The starting design is an 85-residue helical minibinder aimed at a bacterial Tsi6 domain-containing protein. It lays its second helix against the target, with support from the following loop and the third helix.

Target sequence: MYIRLSARRTKAYYQEIMAQAMAETDQLRRMSPDVAMYEVIYAQLMDLKEQVIDRGMVIPRSVLYKRYSLGTIAVKNFDEEHDPYAQKLCDCYGGAIDYHKMP

Starting design: GEDELKKEAEALKAEKEALRKEAEAAGMSPEVEEKFEQLVFHINHVFRLHRLLKNYDYSPEARAGIQQKMQAAIEEIKKLLKELQ

Predicted complex (target, then binder):
Amino acid sequence: MYIRLSARRTKAYYQEIMAQAMAETDQLRRMSPDVAMYEVIYAQLMDLKEQVIDRGMVIPRSVLYKRYSLGTIAVKNFDEEHDPYAQKLCDCYGGAIDYHKMP
Amino acid sequence: GEDELKKEAEALKAEKEALRKEAEAAGMSPEVEEKFEQLVFHINHVFRLHRLLKNYDYSPEARAGIQQKMQAAIEEIKKLLKELQ
């Protein structure tokens, strides 16, 4: 069962949330190829995973805000308060800055 | 249209919630839990597509395709609900 990253702030759980978000986005983009937004989300998740998790890069806050839009996309286009998918996108985005500090 | 499809998904969501309460009272197997997770996914898919159609201007062809995907998700929800009864 998914819970917010703030309730379990660990590298292992951030990795799990990222994997779930990518899998759901991959399913959604295959189910709805006319929705270009899912391709944008998938590309950003993949790049963020590569930089933060795979390479261990510490992304400056200014770079995060300029290069990635996952939080804005989730809040603008989905029901962030009630939709776990939108919440996972926000967690992937917001947790990226502090991933290196997580246990 | 997409508003009618959203209303149908809302009704199916209510049906899913009633079945979930019954299943929780009876004890949920991992197989039943997985089906409820699939229901949540498809229901939210309808709502997400509805919001996207409201937020963006799609070509007539893309709009029709998105509406068709909403209908397909609704059919999957109905199939899963039937399997859970």
């Amino acid at each position: 069962m998914y819970i917010r990253l703030s309730a379990r702030r660990t590298k292992a759980y951030y990795q799990e949330i990222m994997a779930q978000a990518m899998a759901e986005t991959d399913q959604l983009r295959r189910m709805s190829p006319d929705v270009a937004m899912y391709e944008v989300i998938y590309a950003q998740l993949m790049d963020l995973k590569e930089q933060v998790i795979d390479r261990g890069m510490v992304i400056p806050r200014s770079v995060l805000y300029k290069r990635y839009s996952l939080g804005t996309i989730a809040v603008k286009n989905f029901d962030e308060e009630h939709d776990p998918y939108a919440q996972k996108l926000c967690d992937c985005y917001g947790g990226a800055i502090d991933y290196h500090k997580m246990p | 249209g997409e508003d009618e499809l959203k209303k149908e998904a809302e009704a199916l969501k209510a049906e899913k919630e009633a079945l979930r309460k019954e299943a929780e009272a009876a004890g949920m197997s991992p197989e039943v839990e997985e089906k409820f997770e699939q229901l949540v996914f498809h229901i939210n898919h309808v709502f997400r597509l509805h919001r996207l159609l409201k937020n963006y201007d799609y070509s007539p062809e893309a709009r029709a395709g998105i509406q068709q995907k909403m209908q397909a998700a609704i059919e999957e929800i109905k199939k899963l609900l039937k399997e859970l009864q």

On helix 2, Phe41 and His45 cover the target's Leu28 and Met31, while Arg48 forms a salt bridge with its Asp83. The end of that helix meets target Asn77, and helix 3 rests on target Asp34 and Val35. All structures and binding effects here are computed, not measured. Each candidate is compared with its parent, the best design up to that point.

The first mutation is Lys69 to Asp on helix 3, where the lysine only grazes target Met31, Ser32 and Pro33. The candidate ranks far higher and becomes the parent. Asp69 hydrogen-bonds to target Ser32, a gain that probably outweighs having the target's negative Asp34 nearby.

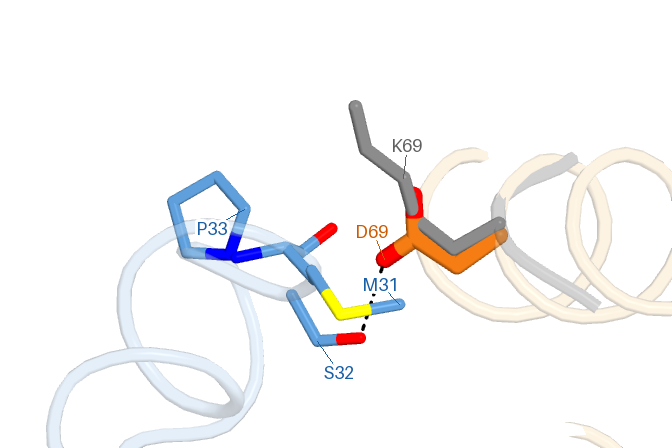
Lys69 to Asp, with the old side chain in gray, the new one in orange and target Met31, Ser32 and Pro33 in blue. In every panel, a dashed line is a polar contact in that particular model; a bond that most other predictions lack is treated as absent in the text.

Next come Arg48 to Ile, Arg51 to Ala and Tyr56 to Glu. In the parent, these residues bond respectively to target Asp83, the Lys76 backbone and Asn77. Predicted affinity is lower. The binder adopts another pose, with Ile48 on target Gly71, Thr72 and Val75, and Glu56 paired with target Arg9. Losing several polar anchors together may explain the move.

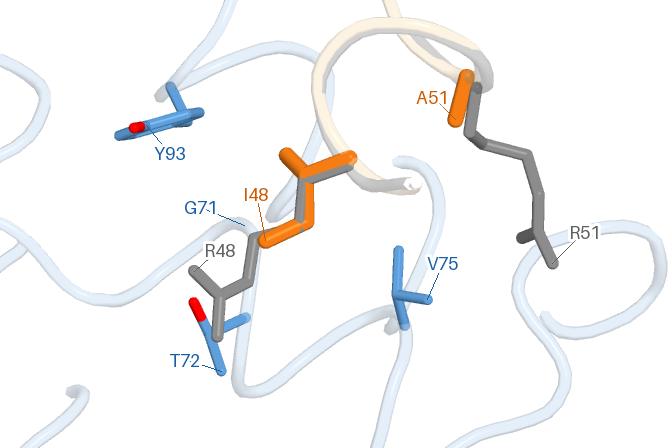
Arg48 to Ile and Arg51 to Ala near target Gly71, Thr72 and Val75, with the parent overlaid on the candidate's pose.

Asn55 to Lys replaces a residue that hydrogen-bonds to target Asn77 and the Lys76 backbone. This is predicted to strengthen binding and is carried forward. Lys55 keeps only the backbone bond in this model, so its contacts do not readily explain the gain. Its length or positive charge may help.

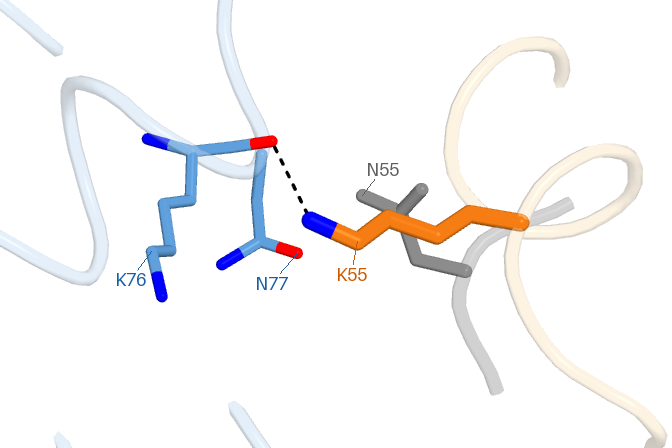
Asn55 to Lys beside target Lys76 and Asn77.

Another candidate combines Arg48 to Asn, Leu52 to Phe and Gln68 to Ala. Arg48 holds the salt bridge, Leu52 sits among target Val35, Met37, Asn77 and Phe78, and Gln68 has no lasting contact. The combination ranks higher, and all three mutations enter the parent. Phe52 keeps leucine's partners and also reaches target Tyr38, while Asn48 and the binder's Asn44 hydrogen-bond to target Asp83. A better-filled hydrophobic patch and the new bonds are both plausible contributors, but their effects cannot be separated.

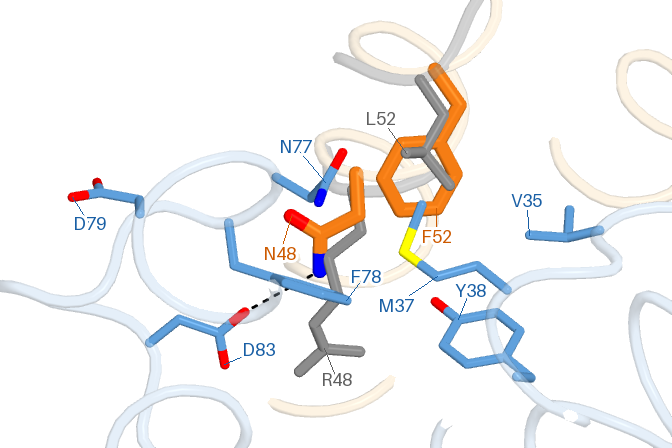
Leu52 to Phe and Arg48 to Asn among target Val35, Met37, Tyr38, Phe78 and Asp83.

His42 to Tyr, Asn48 to Arg and Asp69 to Arg alter the partners of target Met31, Asp83 and Ser32, respectively. Together they are predicted to be very damaging. The binder cannot be placed reliably, so there are no new contacts to interpret. Losing Asp69 is a reasonable suspect, since lysine there also ranks far lower.

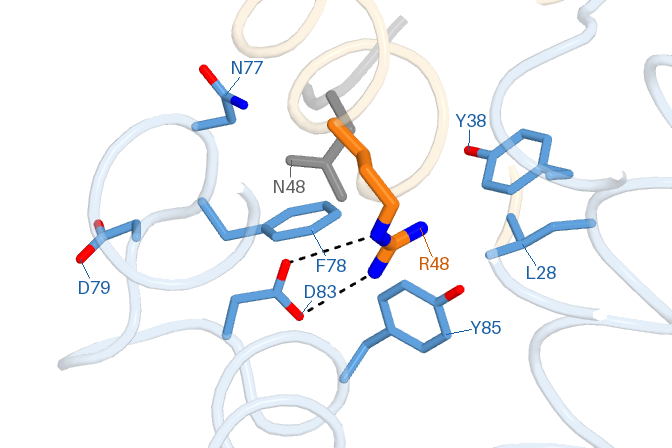
Asn48 to Arg, with target Phe78, Asp83 and Tyr85.

His45 to Leu changes a residue that lies against target Leu28 and Met31 and hydrogen-bonds to Ser32. Predicted affinity is much lower. The binder shifts, leaving Leu45 against target Tyr65. Histidine seems to hold the original pose by combining packing with a hydrogen bond that leucine's side chain cannot make.

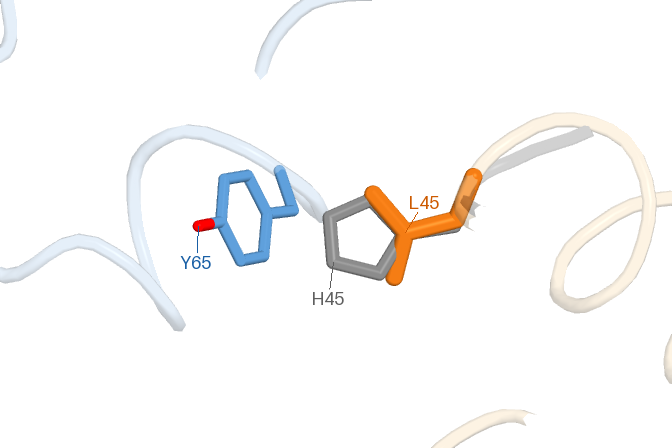
His45 to Leu near target Tyr65, with the parent superimposed on the candidate's pose.

Lys55 to Arg revisits the end of helix 2, where the current parent's lysine bonds to both target Asn77 and the Lys76 backbone. The swap is predicted to be tolerated, with no real gain, so lysine stays. Arginine keeps the backbone bond, suggesting that either long, positive side chain serves.

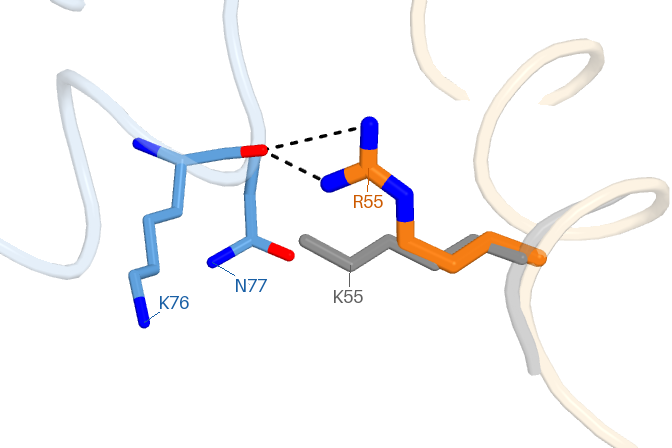
Lys55 to Arg next to target Lys76 and Asn77.

Glu37 to Tyr changes a helix 2 residue that only brushes target Met1 and Tyr2. It ranks about level with the parent and is not kept. Tyr37 hydrogen-bonds to target Glu24 and Lys88 and leans on Pro84. Bonds at the rim may earn little because water competes for the same groups.

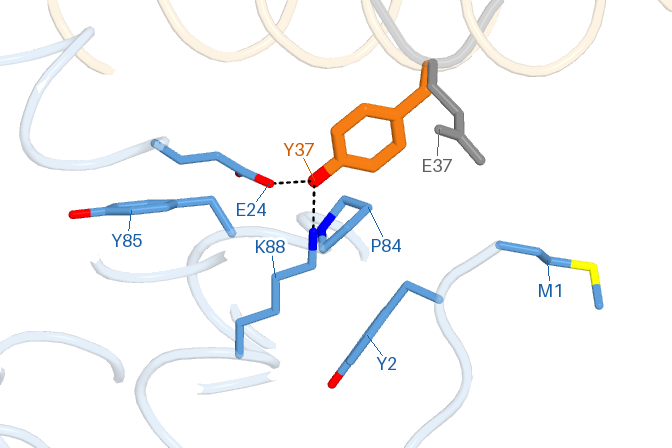
Glu37 to Tyr with target Met1, Tyr2, Glu24, Pro84 and Lys88.

In the binder's loop, Tyr56 to Gln removes a ring that touches target Met37 and hydrogen-bonds to Asn77. Predicted affinity hardly moves, and the parent stands. Gln56 only skims target Asn77, and Lys55 loses its bond to that residue, so these contacts appear dispensable.

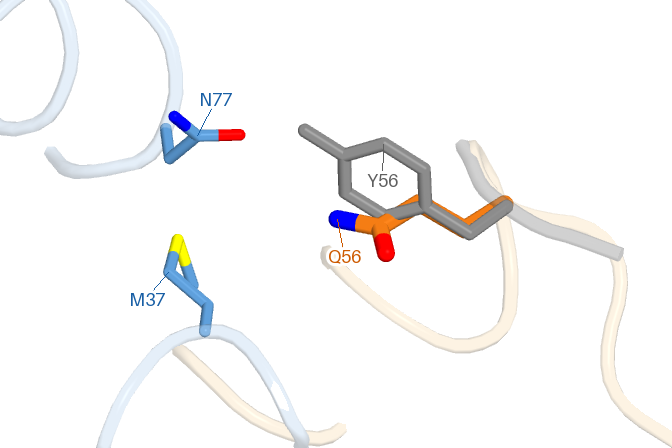
Tyr56 to Gln beside target Met37 and Asn77.

Ala62 to Arg lengthens a helix 3 side chain resting on target Asp34. The mutation is predicted to be neutral and is left behind. Arg62 still touches that aspartate but forms no salt bridge, which may be why the opposite charge adds nothing evident.

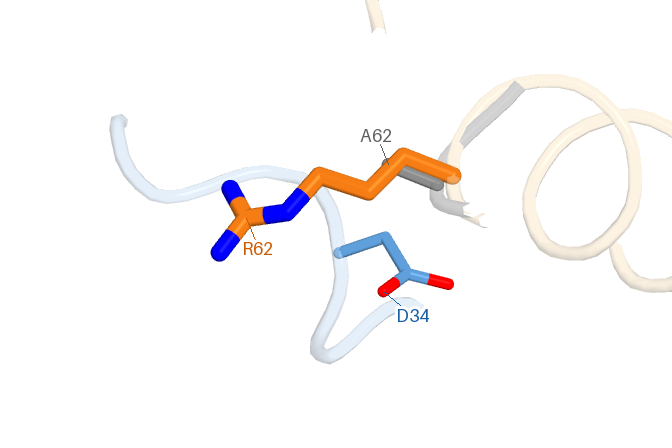
Ala62 to Arg beside target Asp34.

Glu37 to Phe returns to the position loosely facing target Met1 and Tyr2. The ranking is essentially unchanged, so glutamate remains. Phe37 meets target Glu24, while the binder's Val40 loses contact with target Pro84. As with tyrosine, a ring this far out seems to matter little.

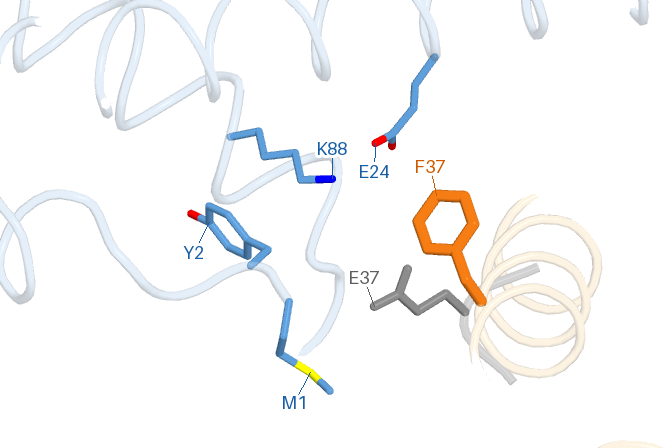
Glu37 to Phe with target Met1, Tyr2, Glu24 and Lys88.

Leu49 to Tyr enlarges a helix 2 residue that scarcely reaches target Ser32 and Val35. This is predicted to weaken binding sharply. Tyr49 presses on both and hydrogen-bonds to target Ser32 and Tyr38. However, the binder's Phe41 and His42 lose target Met31, and its His45 loses target Leu28. The ring probably acts as a wedge, adding contacts at the expense of more valuable ones.

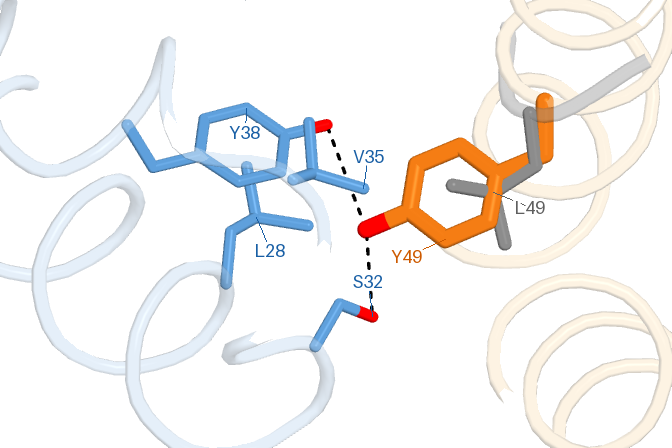
Leu49 to Tyr among target Leu28, Ser32, Val35 and Tyr38.

Asn48 to Tyr, Lys55 to Arg and Tyr56 to Val together change residues bonded to target Asp83, Lys76 and Asn77. The candidate ranks lower. Tyr48 keeps the bond to target Asp83 and reaches Leu28 and Tyr85, but the binder's Val40, Asn44 and Arg51 lose packing, and Val56 finds no stable partner. Since Arg55 is tolerated alone, crowding at 48 or the valine at 56 is the likelier cause.

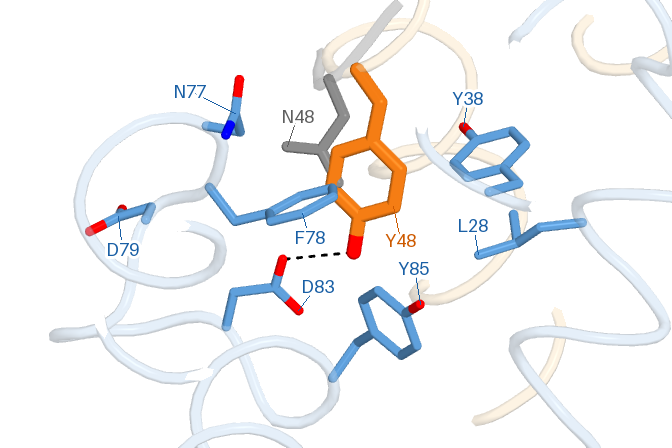
Asn48 to Tyr among target Leu28, Phe78, Asp83 and Tyr85.

Asn48 to Tyr is then paired with Glu37 to Asp and Tyr56 to Trp. The outgoing residues respectively bond to target Asp83, brush its N-terminus and contact its Met37 and Asn77. Predicted affinity is far lower. Trp56 touches target Met37 without the Asn77 bond, Asp37 makes no lasting contact, and the same neighbours of Tyr48 lose packing. That repetition points to bulk at 48, though neither candidate isolates it.

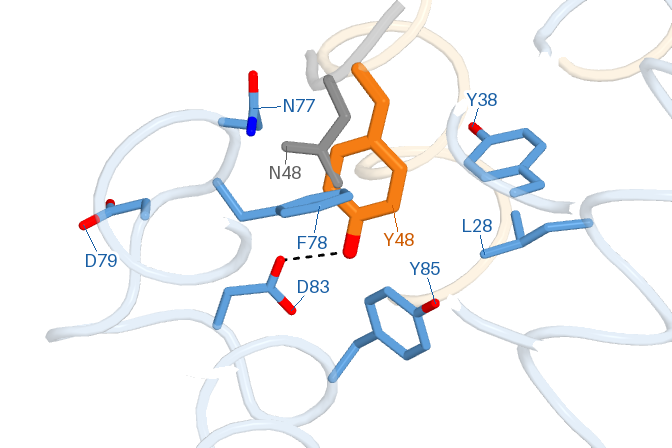
Asn48 to Tyr in this combination, with target Leu28, Tyr38, Phe78 and Asp83.

Ala62 to Ile puts a branched side chain where alanine meets target Asp34. It ranks alongside the parent, which is retained. Ile62 keeps that contact while the binder's Ile66 loses it, perhaps an even trade.

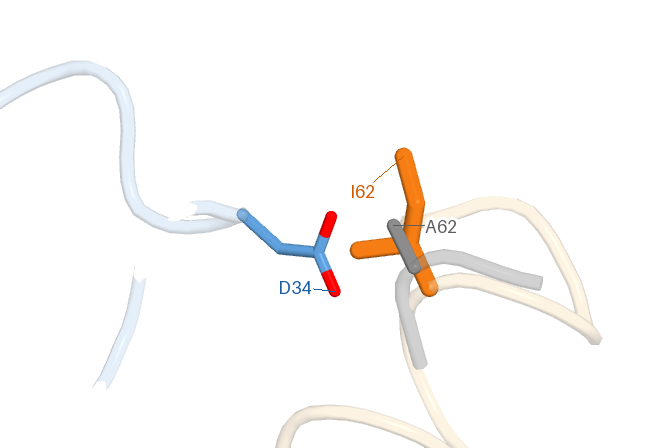
Ala62 to Ile next to target Asp34.

Glu37 to Gly, Leu49 to Tyr and Ala62 to Arg combine changes near the target's N-terminus, its Ser32 and Val35, and its Asp34. The set is predicted to be severely damaging. The binder docks differently, with Tyr49 on target Ala43 and Asp47, and Arg62 on target Glu39 and Val40. Tyr49 is the likely culprit given its effect alone, although glycine may also loosen the helix.

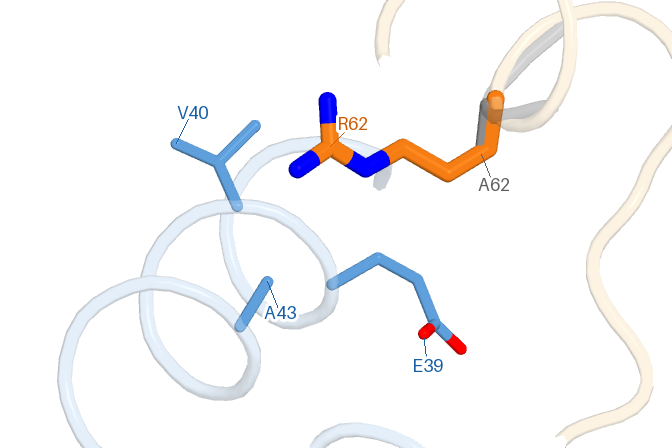
Ala62 to Arg near target Glu39, Val40 and Ala43, with the parent laid over the candidate's pose.

Glu33 to Leu, His42 to Tyr and Leu49 to Arg replace residues that respectively graze target Met1, rest on Met31 and skim Ser32 and Val35. This candidate ranks far lower. Leu33 has no steady partner, Tyr42 adds a bond to target Gln27, and Arg49 lies against target Ser32. These contacts do not explain the drop, but a large, charged residue may fit poorly at 49.

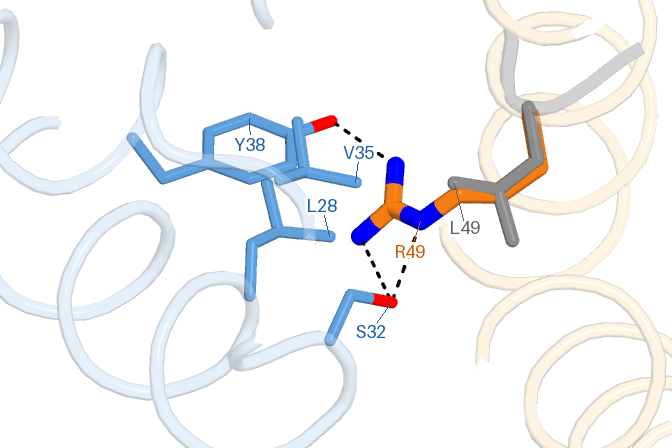
Leu49 to Arg among target Leu28, Ser32, Val35 and Tyr38.

The best design overall is the fourth candidate, which carries Arg48 to Asn, Leu52 to Phe, Asn55 to Lys, Gln68 to Ala and Lys69 to Asp. It ranks far higher than the start, and its interface is predicted with confidence.

Final design: GEDELKKEAEALKAEKEALRKEAEAAGMSPEVEEKFEQLVFHINHVFNLHRFLKKYDYSPEARAGIQADMQAAIEEIKKLLKELQ

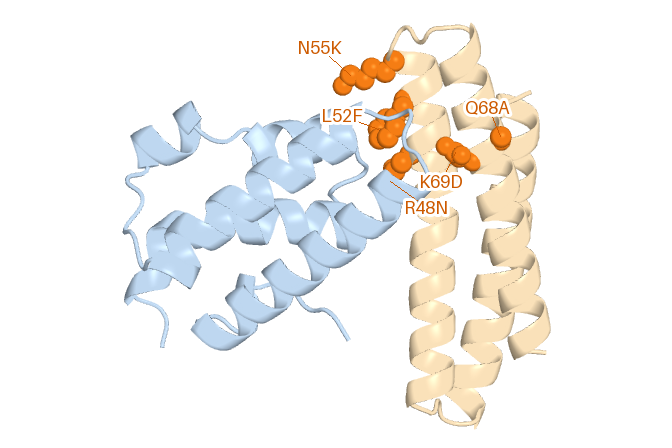
The final complex, with the target in pale blue, the binder in pale orange and side chains that differ from the start as orange spheres.

Against this target, the predictions favor a helix that packs closely and carries compact hydrogen-bonding groups. Phe41 and His45 cover target Leu28 and Met31, while His45 and Asp69 both bond to target Ser32, and single mutations support these last two binder residues most strongly. Position 55 does well with lysine or arginine reaching the target's Lys76 backbone. Phe52 in the patch around target Tyr38 and Phe78, and a small polar Asn48 at target Asp83, are favored as part of a combination.

Binder positions 37, 56 and 62 accept the single substitutions tried, without predicted benefit. The models argue against leucine at 45, a positive charge at 69, anything as bulky as tyrosine at 49 and, less certainly, a large ring at 48. Extra contacts appear to be a poor bargain when they displace the packing around them.